The target is a (2Fe-2S) ferredoxin domain-containing protein from Nitrobacteraceae.

Target sequence: MASKPVVTARLRRASPVLVCKKCLGRIDDGKALRKSLKSDLKRRSAKQDVKSPRVVLTSCLGICPKRAVVVANAATLQNGQYLLLSGADASAEAVTALMPDRVP

Starting binder sequence: DEEEEIEKLIREIAQEIMEDADFSSSSSSGSGSSSAIERFVREMLKRTKGMSRRQAALKALQFFEELQQ

Here is the predicted structure of the unmutated complex.
């Protein structure tokens, strides 16, 4: 009789997050916003046991506000929504919408 | 014109997620990763014909998620 073998599982990567690069370049703290977004995504991904999503800088996603950055992923787009982030302080709330808690 | 913008979006998504993906490592003989990206973009444009920019982005993300199993 052998002891149970060690079973490993690979973490799935979360859905890519699309960020409008033109919008990002318009706001003063765009670098801080991008940095905060990546950090908050990593933190939330760890809580959900998934790999942090890639952040994809894209051309216009269909709306281009002057003072906000358009952010979306599969979850928000399935709900017919874009997130509009006006600064780095919006990152934590945005990540909650991008990666909602699953019902346990 | 909308189709051109959708192509741009799909290409940008593909470049980022296929850069580290197994797709480029499996097709190294003479073509390179940019050829694989262009082929994929062409296929996605067929699948997203008549869709809005938002719908096309969603379709592309869903398809890439399926491929990255």
């Amino acid at each position: 009789m052998a002891s149970k073998p060690v079973v490993t599982a690979r973490l799935r990567r979360a859905s890519p997050v699309l960020v409008c690069k033109k919008c990002l370049g318009r706001i003063d703290d765009g670098k801080a916003l991008r940095k905060s977004l990546k950090s908050d995504l990593k933190r939330r991904s760890a809580k959900q046991d998934v790999k942090s999503p890639r952040v994809v800088l894209t051309s216009c996603l269909g709306i281009c506000p002057k003072r906000a950055v358009v952010v979306a992923n599969a979850a928000t787009l399935q709900n017919g929504q874009y997130l509009l982030l006006s600064g780095a302080d919006a990152s934590a709330e945005a990540v909650t919408a991008l990666m909602p808690d699953r019902v346990p | 014109d909308e189709e051109e913008e959708i192509e741009k979006l799909i290409r940008e998504i593909a470049q980022e997620i296929m850069e580290d993906a197994d797709f480029s490592s499996s097709s190294s003989s003479g073509s390179g990763s940019s050829s694989a990206i262009e082929r994929f973009v062409r296929e996605m444009l067929k699948r997203t014909k008549g869709m809005s920019r938002r719908q096309a982005a969603l379709k592309a993300l869903q398809f890439f998620e399926e491929l990255q199993q």

Nothing here rests on measurement; all structures and effects on binding are computed predictions.

The first design is R54W+L61Y+E65N. In the starting binder's third helix, Arg54 rests against target Tyr82, Leu61 sits among target Pro16, Leu18, Asn73 and Ala74, and Glu65 skims the target's Arg12 to Pro16 loop. These replacements seem highly unfavorable to predicted binding, and no reliable complex emerges. Tyrosine may be too bulky for the leucine's site, though any of the three could be responsible. The start remains the parent sequence, the best so far and the base for further replacements.

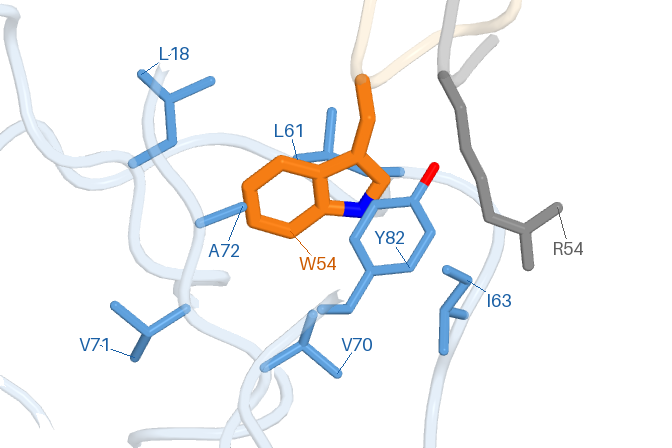
R54W near target Leu18, Leu61 and Tyr82, with the old side chain gray, the new one orange and target residues blue. The close-ups each come from a single predicted structure, whose polar contacts are dashed; a bond that most other predictions lack is treated as absent in the text.

L61W+Q62L changes the same binder leucine, along with Gln62, which grazes target Gln78. Carrying this pair, the binder is predicted to be severely impaired relative to the parent sequence. Its placement is uncertain, but crowding by a large ring at position 61 is again plausible.

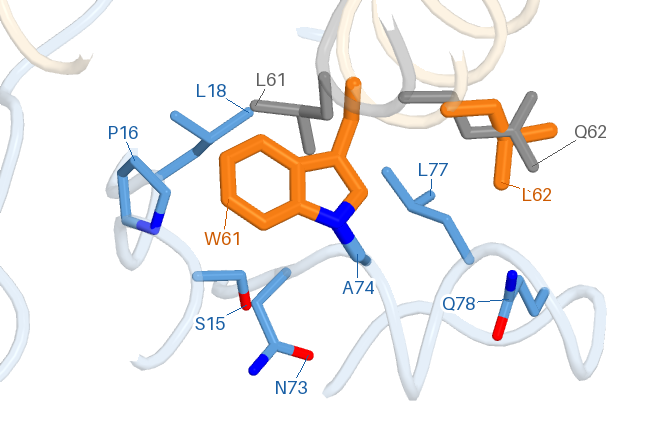
L61W+Q62L beside target Pro16, Leu18, Ala74 and Gln78.

In L9R+D20E+A57R, binder Leu9 starts against target Thr58 and Leu61, Asp20 forms a salt bridge with target Arg54, and Ala57 lightly touches target Leu18 and Leu77. If these replacements are introduced, binding is expected to weaken sharply. No dependable arrangement is found, perhaps because two arginines bring charge to a largely nonpolar surface.

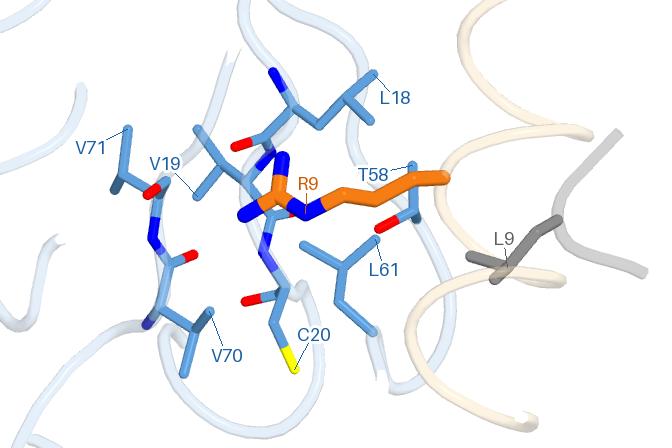
L9R, laid onto the earlier design's pose, near target Leu18, Thr58 and Leu61.

E12N+R53F+L61W alters binder Leu61 and two polar residues. Glu12 pairs with target Lys21 and hydrogen-bonds to target Ser59, while Arg53 bonds to the backbone of target Cys60. This variant's predicted engagement fades greatly, leaving no well-defined complex. Lost polar contacts may compound the bulk at position 61.

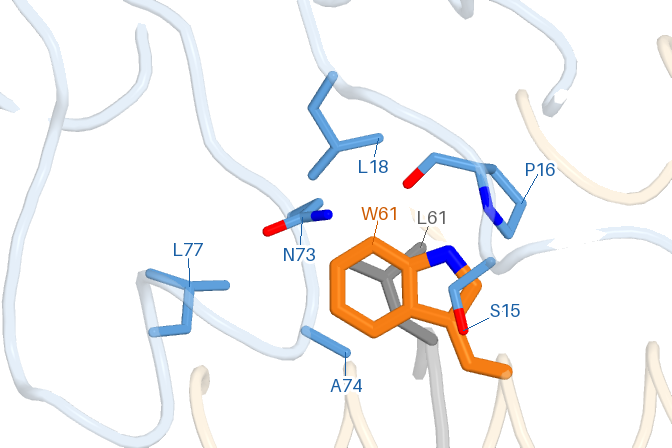
L61W among target Pro16, Leu18, Asn73 and Ala74.

E5A+K8Q+R54Y replaces binder Glu5 and Lys8, both near target Ser59, and Arg54, beside target Tyr82. Assuming the binder acquires all three, the modelled complex is about as stable as before, and the parent sequence stays. Tyr54 hydrogen-bonds to the backbone of target Leu77, Gly80 and Gln81, but Gln8 hardly reaches target Ser59 and binder Leu58 loses target Ala74. Gains and losses may cancel.

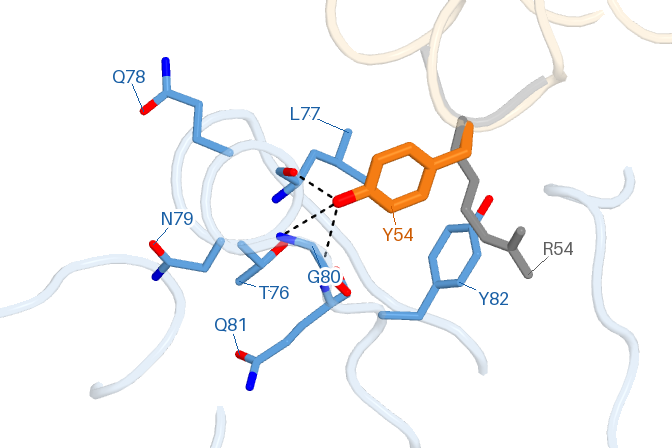
R54Y beside target Leu77, Gly80, Gln81 and Tyr82.

A21I+D22E+S24L changes three residues late in the binder's first helix, none in steady contact with the target. With them, the binder is predicted to bind more readily, and this design becomes the parent sequence. The new side chains make no lasting contact either, but binder Asp20 gains a salt bridge to target Arg13, and binder Phe23 meets target Arg10. The benefit may be indirect, since glutamate and leucine favor a helix more than aspartate and serine do.

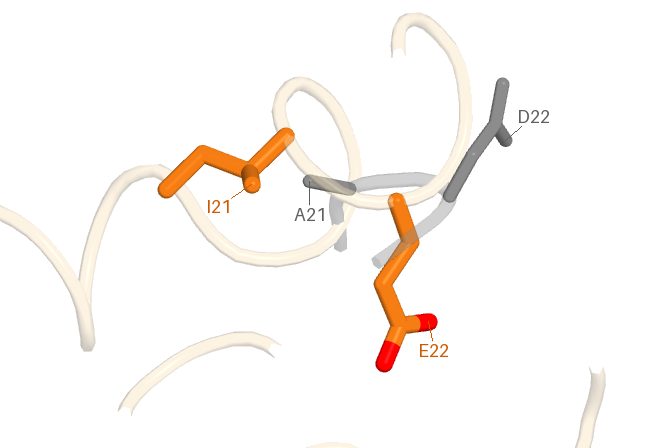
A21I+D22E, with no target residue close enough to be drawn.

E12G+D20L removes two binder carboxylates: Glu12, bonded to target Ser59, and Asp20, bridging target Arg13 and Arg54. Placed in the parent sequence, the pair appears unfavorable to predicted binding. Gly12 makes no stable contact, and Leu20 only leans on target Arg54. The binder's Phe23 and Gln68 also lose contacts. The missing hydrogen bonds and salt bridges probably explain the decline.

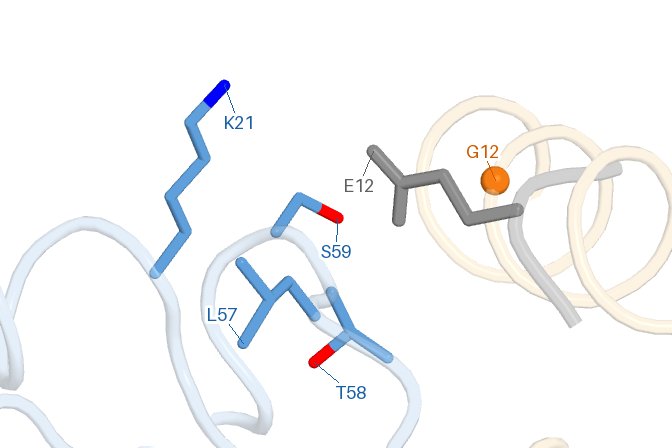
E12G opposite target Lys21, Thr58 and Ser59.

In R53Y+R54F+Q69E, binder Arg53 initially contacts target Cys60 and Leu61, Arg54 lies on target Leu77 and Tyr82, and Gln69 has no regular partner. Carrying these replacements, the binder is impaired in modelled binding. Both rings keep the old contacts and Phe54 adds target Gly80, while binder Leu9 loses target Leu61. That loss or the reduced positive charge may matter, but the contacts give no clear answer.

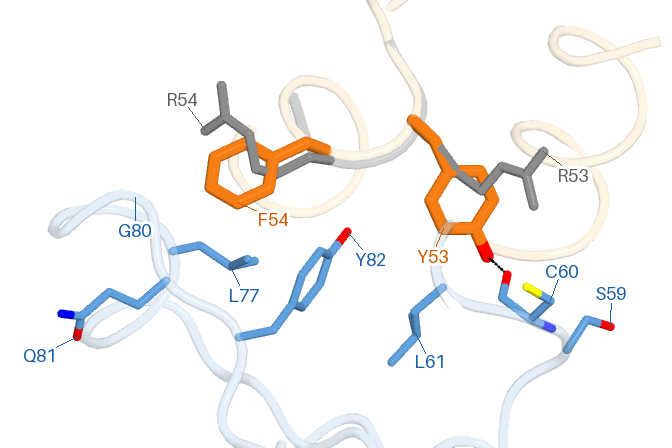
R53Y+R54F near target Cys60, Leu61, Leu77 and Tyr82.

E12Q+D20E+R54Q revisits binder Glu12 at target Ser59, Asp20 at the two target arginines, and Arg54 at target Leu77 and Tyr82. If these are introduced, binding is expected to stay about the same, so the parent sequence is retained. Gln12 keeps both hydrogen bonds, Glu20 keeps both salt bridges, and Gln54 still touches target Leu77. This suggests that hydrogen bonding matters more than charge at position 12, and that either acid serves at 20.

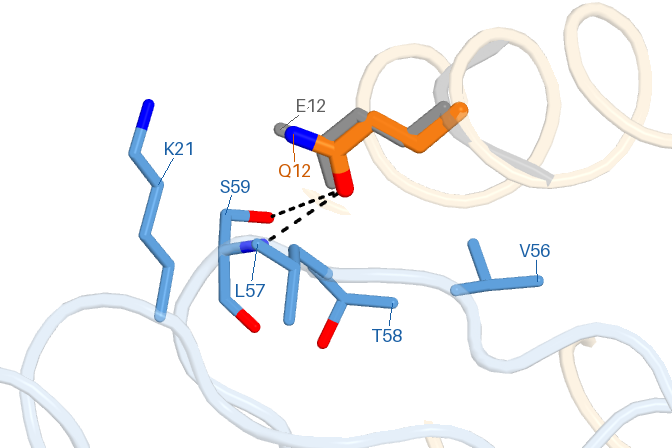
E12Q beside target Lys21, Thr58 and Ser59.

I13V+R54E shortens binder Ile13, which rests on target Leu18, and reverses the charge facing target Leu77 and Tyr82. The variant's engagement is predicted to fade. Both new side chains only brush the target. Looser nonpolar packing at position 13 is a likely cause, although the glutamate may contribute.

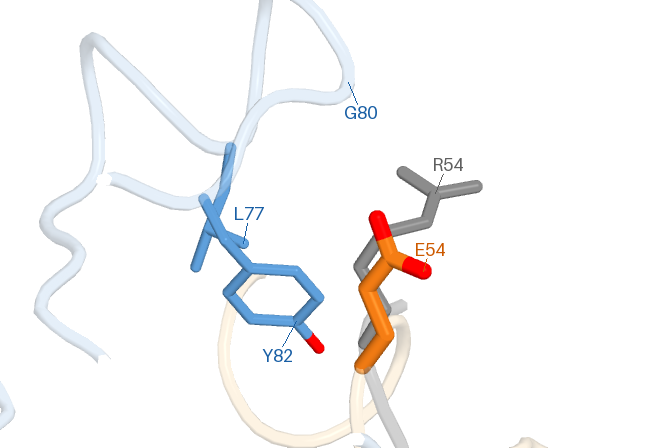
R54E near target Leu77, Gly80 and Tyr82.

K8Y+I17A replaces binder Lys8, against target Ser59, and Ile17, here against target Arg54. Assuming the binder acquires both, the computed complex is far less stable. Tyr8 preserves its contact, whereas Ala17 falls out of reach and binder Phe23 leaves target Arg10. The isoleucine's bulk may be needed to seat the first helix.

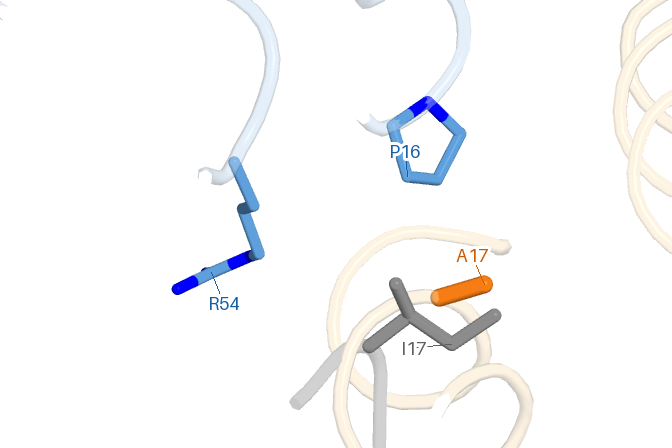
I17A facing target Pro16 and Arg54.

In E16G+F64Y, binder Glu16 starts on target Val56, with a backbone hydrogen bond to target Arg54, and Phe64 lies against target Pro16. So modified, the binder is expected to bind more readily, and both replacements enter the parent sequence. Tyr64 stays on the proline, while Gly16 scarcely touches its former partners. These contacts do not explain the gain, and neither replacement can be credited alone.

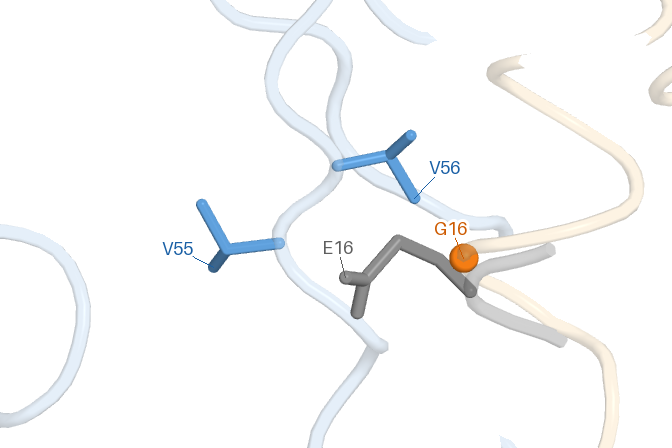
E16G beside target Val55 and Val56.

L9D+I13Y+E19D alters binder Leu9, on target Thr58 and Leu61, Ile13, on target Leu18, and Glu19, now salt-bridged to target Arg54. In the parent sequence, this set seems strongly unfavorable to predicted binding. No trustworthy complex results. Burying an aspartate is generally costly, and tyrosine may overfill the isoleucine's space.

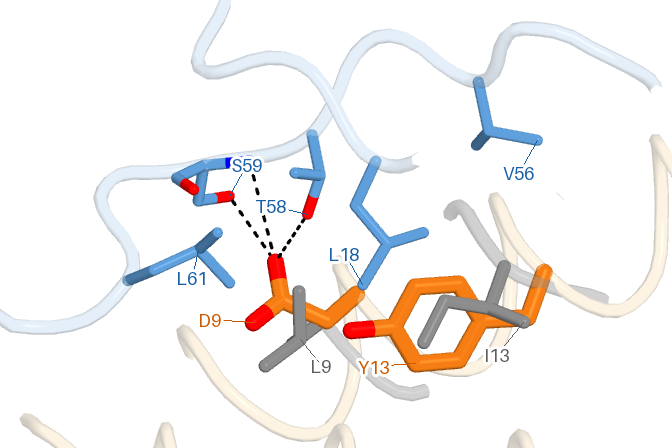
L9D+I13Y near target Leu18, Thr58 and Leu61.

E12S+I13W+G16M changes binder Glu12, held by target Lys21 and Ser59, Ile13, on target Leu18, and Gly16, just reaching target Val56. Carrying these, the binder is predicted to be greatly impaired. Trp13 and Met16 both pack against the target, but Ser12 lacks the glutamate's polar bonds, and binder Lys8 and Ile17 lose their contacts. The larger side chains may displace the helix, so new packing need not mean a better fit.

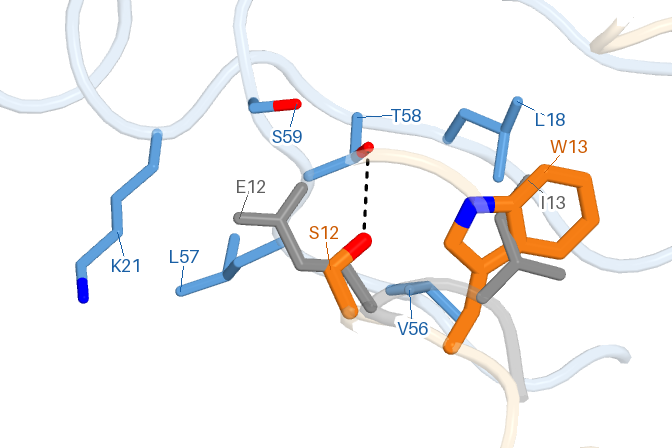
E12S+I13W opposite target Leu18, Lys21, Val56 and Ser59.

I13G+R53G+L58R affects binder Ile13 at target Leu18, Arg53 at target Cys60 and Leu61, and Leu58 at target Ala74, Leu77 and Gln78. If it is introduced, modelled binding weakens drastically, with no convincing placement. The glycines remove packing surface and may loosen their helices, while arginine probably suits the leucine's mostly nonpolar site poorly.

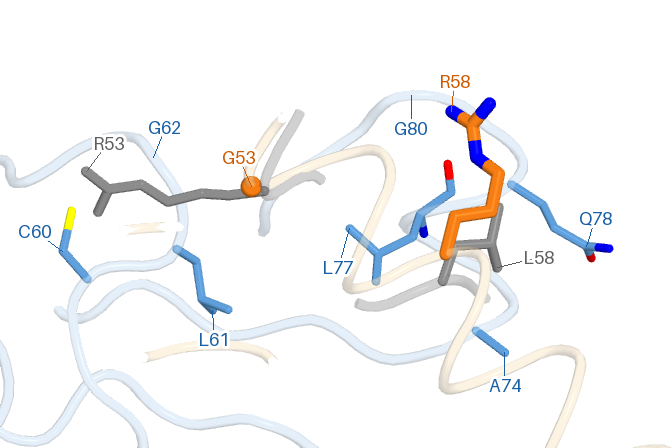
R53G+L58R, laid onto the earlier design's pose, near target Cys60, Leu61, Ala74 and Leu77.

In M18V+R54A+Q62R, binder Met18 has no steady target partner, Arg54 contacts target Leu77 and Tyr82, and Gln62 grazes target Gln78. With these replacements, the binder is predicted to bind more readily, giving a new parent sequence. Arg62 hydrogen-bonds to target Gln78, Ala54 makes only glancing contacts, and Val18 stays off the interface. Arginine's longer reach may supply the gain, and a large side chain at binder position 54 appears dispensable.

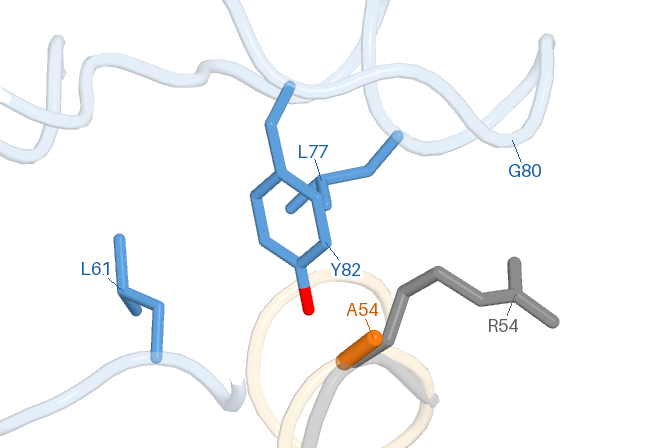
R54A near target Leu61, Leu77 and Tyr82.

E19P+A36L+Q68G replaces binder Glu19, paired with target Arg54, Ala36, without a steady contact, and Gln68, bonded to the backbone of target Arg13. This variant's computed engagement fades steeply, and its position on the target is unresolved. Proline and glycine may disrupt their helices as well as removing two polar contacts.

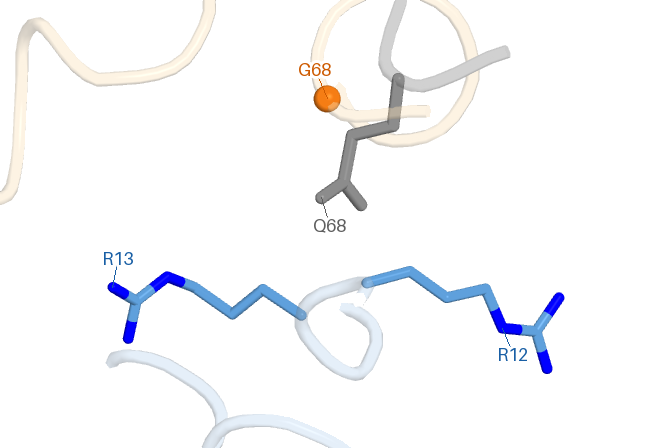
Q68G beside target Arg12 and Arg13.

S26E+S31M+F40M changes two binder loop serines and Phe40 in the second helix, none consistently touching the target. Assuming the binder acquires them, the complex is expected to be much less stable. No reliable structure shows why, though Phe40 may support the binder's own fold.

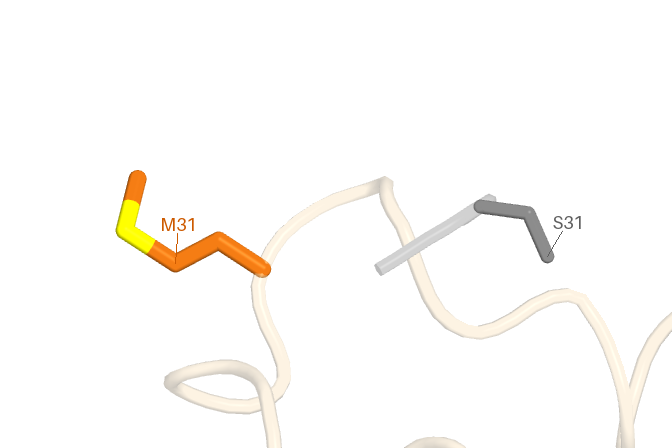
S31M, laid onto the earlier design's pose, with no target residue near enough to draw.

D20Y+A57N replaces binder Asp20, bridging target Arg13 and Arg54, and Ala57, close to target Leu18, Leu61 and Leu77. So changed, the binder is predicted to bind far less readily and finds no clear placement. Tyrosine cannot form the salt bridges, and asparagine may be too large and polar for the space among the leucines.

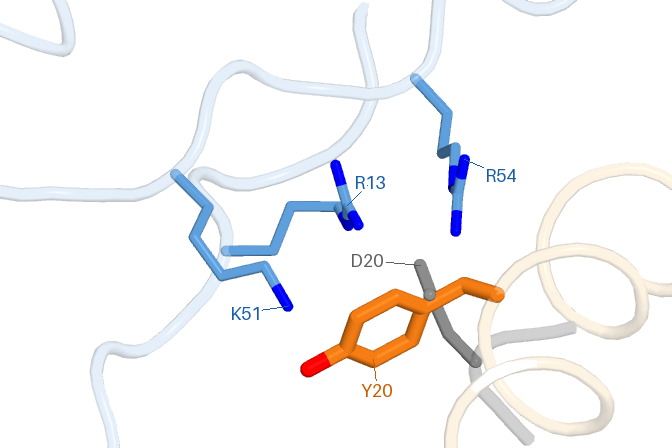
D20Y, laid onto the earlier design's pose, near target Arg13, Lys51 and Arg54.

The best design overall combines A21I+D22E+S24L, E16G+F64Y and M18V+R54A+Q62R. It is predicted to bind far better than the start, with a confidently modelled interface.

Final binder sequence: DEEEEIEKLIREIAQGIVEDIEFLSSSSSGSGSSSAIERFVREMLKRTKGMSRAQAALKALRFYEELQQ

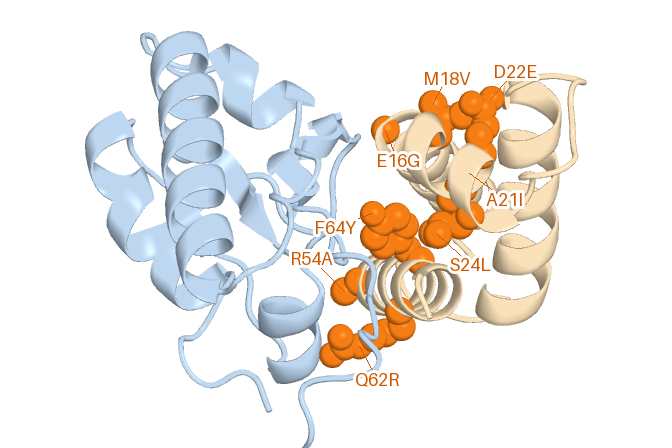
The final complex, with the target pale blue, the binder pale orange and side chains that differ from the start as orange spheres.

Against this target, the predictions favor a center of medium-sized aliphatic side chains. On the binder's first helix, Leu9 meets target Thr58 and Leu61, Ile13 meets target Leu18, and Ile17 meets target Pro16. On the third, binder Leu58 and Leu61 together cover target Pro16, Leu18, Asn73, Ala74, Leu77 and Gln78, with a small Ala57 nearby and an aromatic ring at 64 on the proline.

Around that center, they favor matched polar groups: glutamate or glutamine at binder position 12 for target Ser59, acids at 19 and 20 for target Arg54, the latter also reaching target Arg13, and arginines at 53 and 62 for the target's Cys60 backbone and Gln78. Binder Glu65 and Gln68 add hydrogen bonds to target Ser15 and the Arg13 backbone, while binder positions 16 and 54 can be small.

The disfavored designs put large rings at binder positions 13 or 61, charges at 9, 57 or 58, smaller residues at 12, 13 or 17, uncharged residues at 20, or helix breakers at 19 and 68. Because these replacements come in groups, each warning is an inference. Positions without direct contact also deserve care, since changing them can move predicted binding in either direction.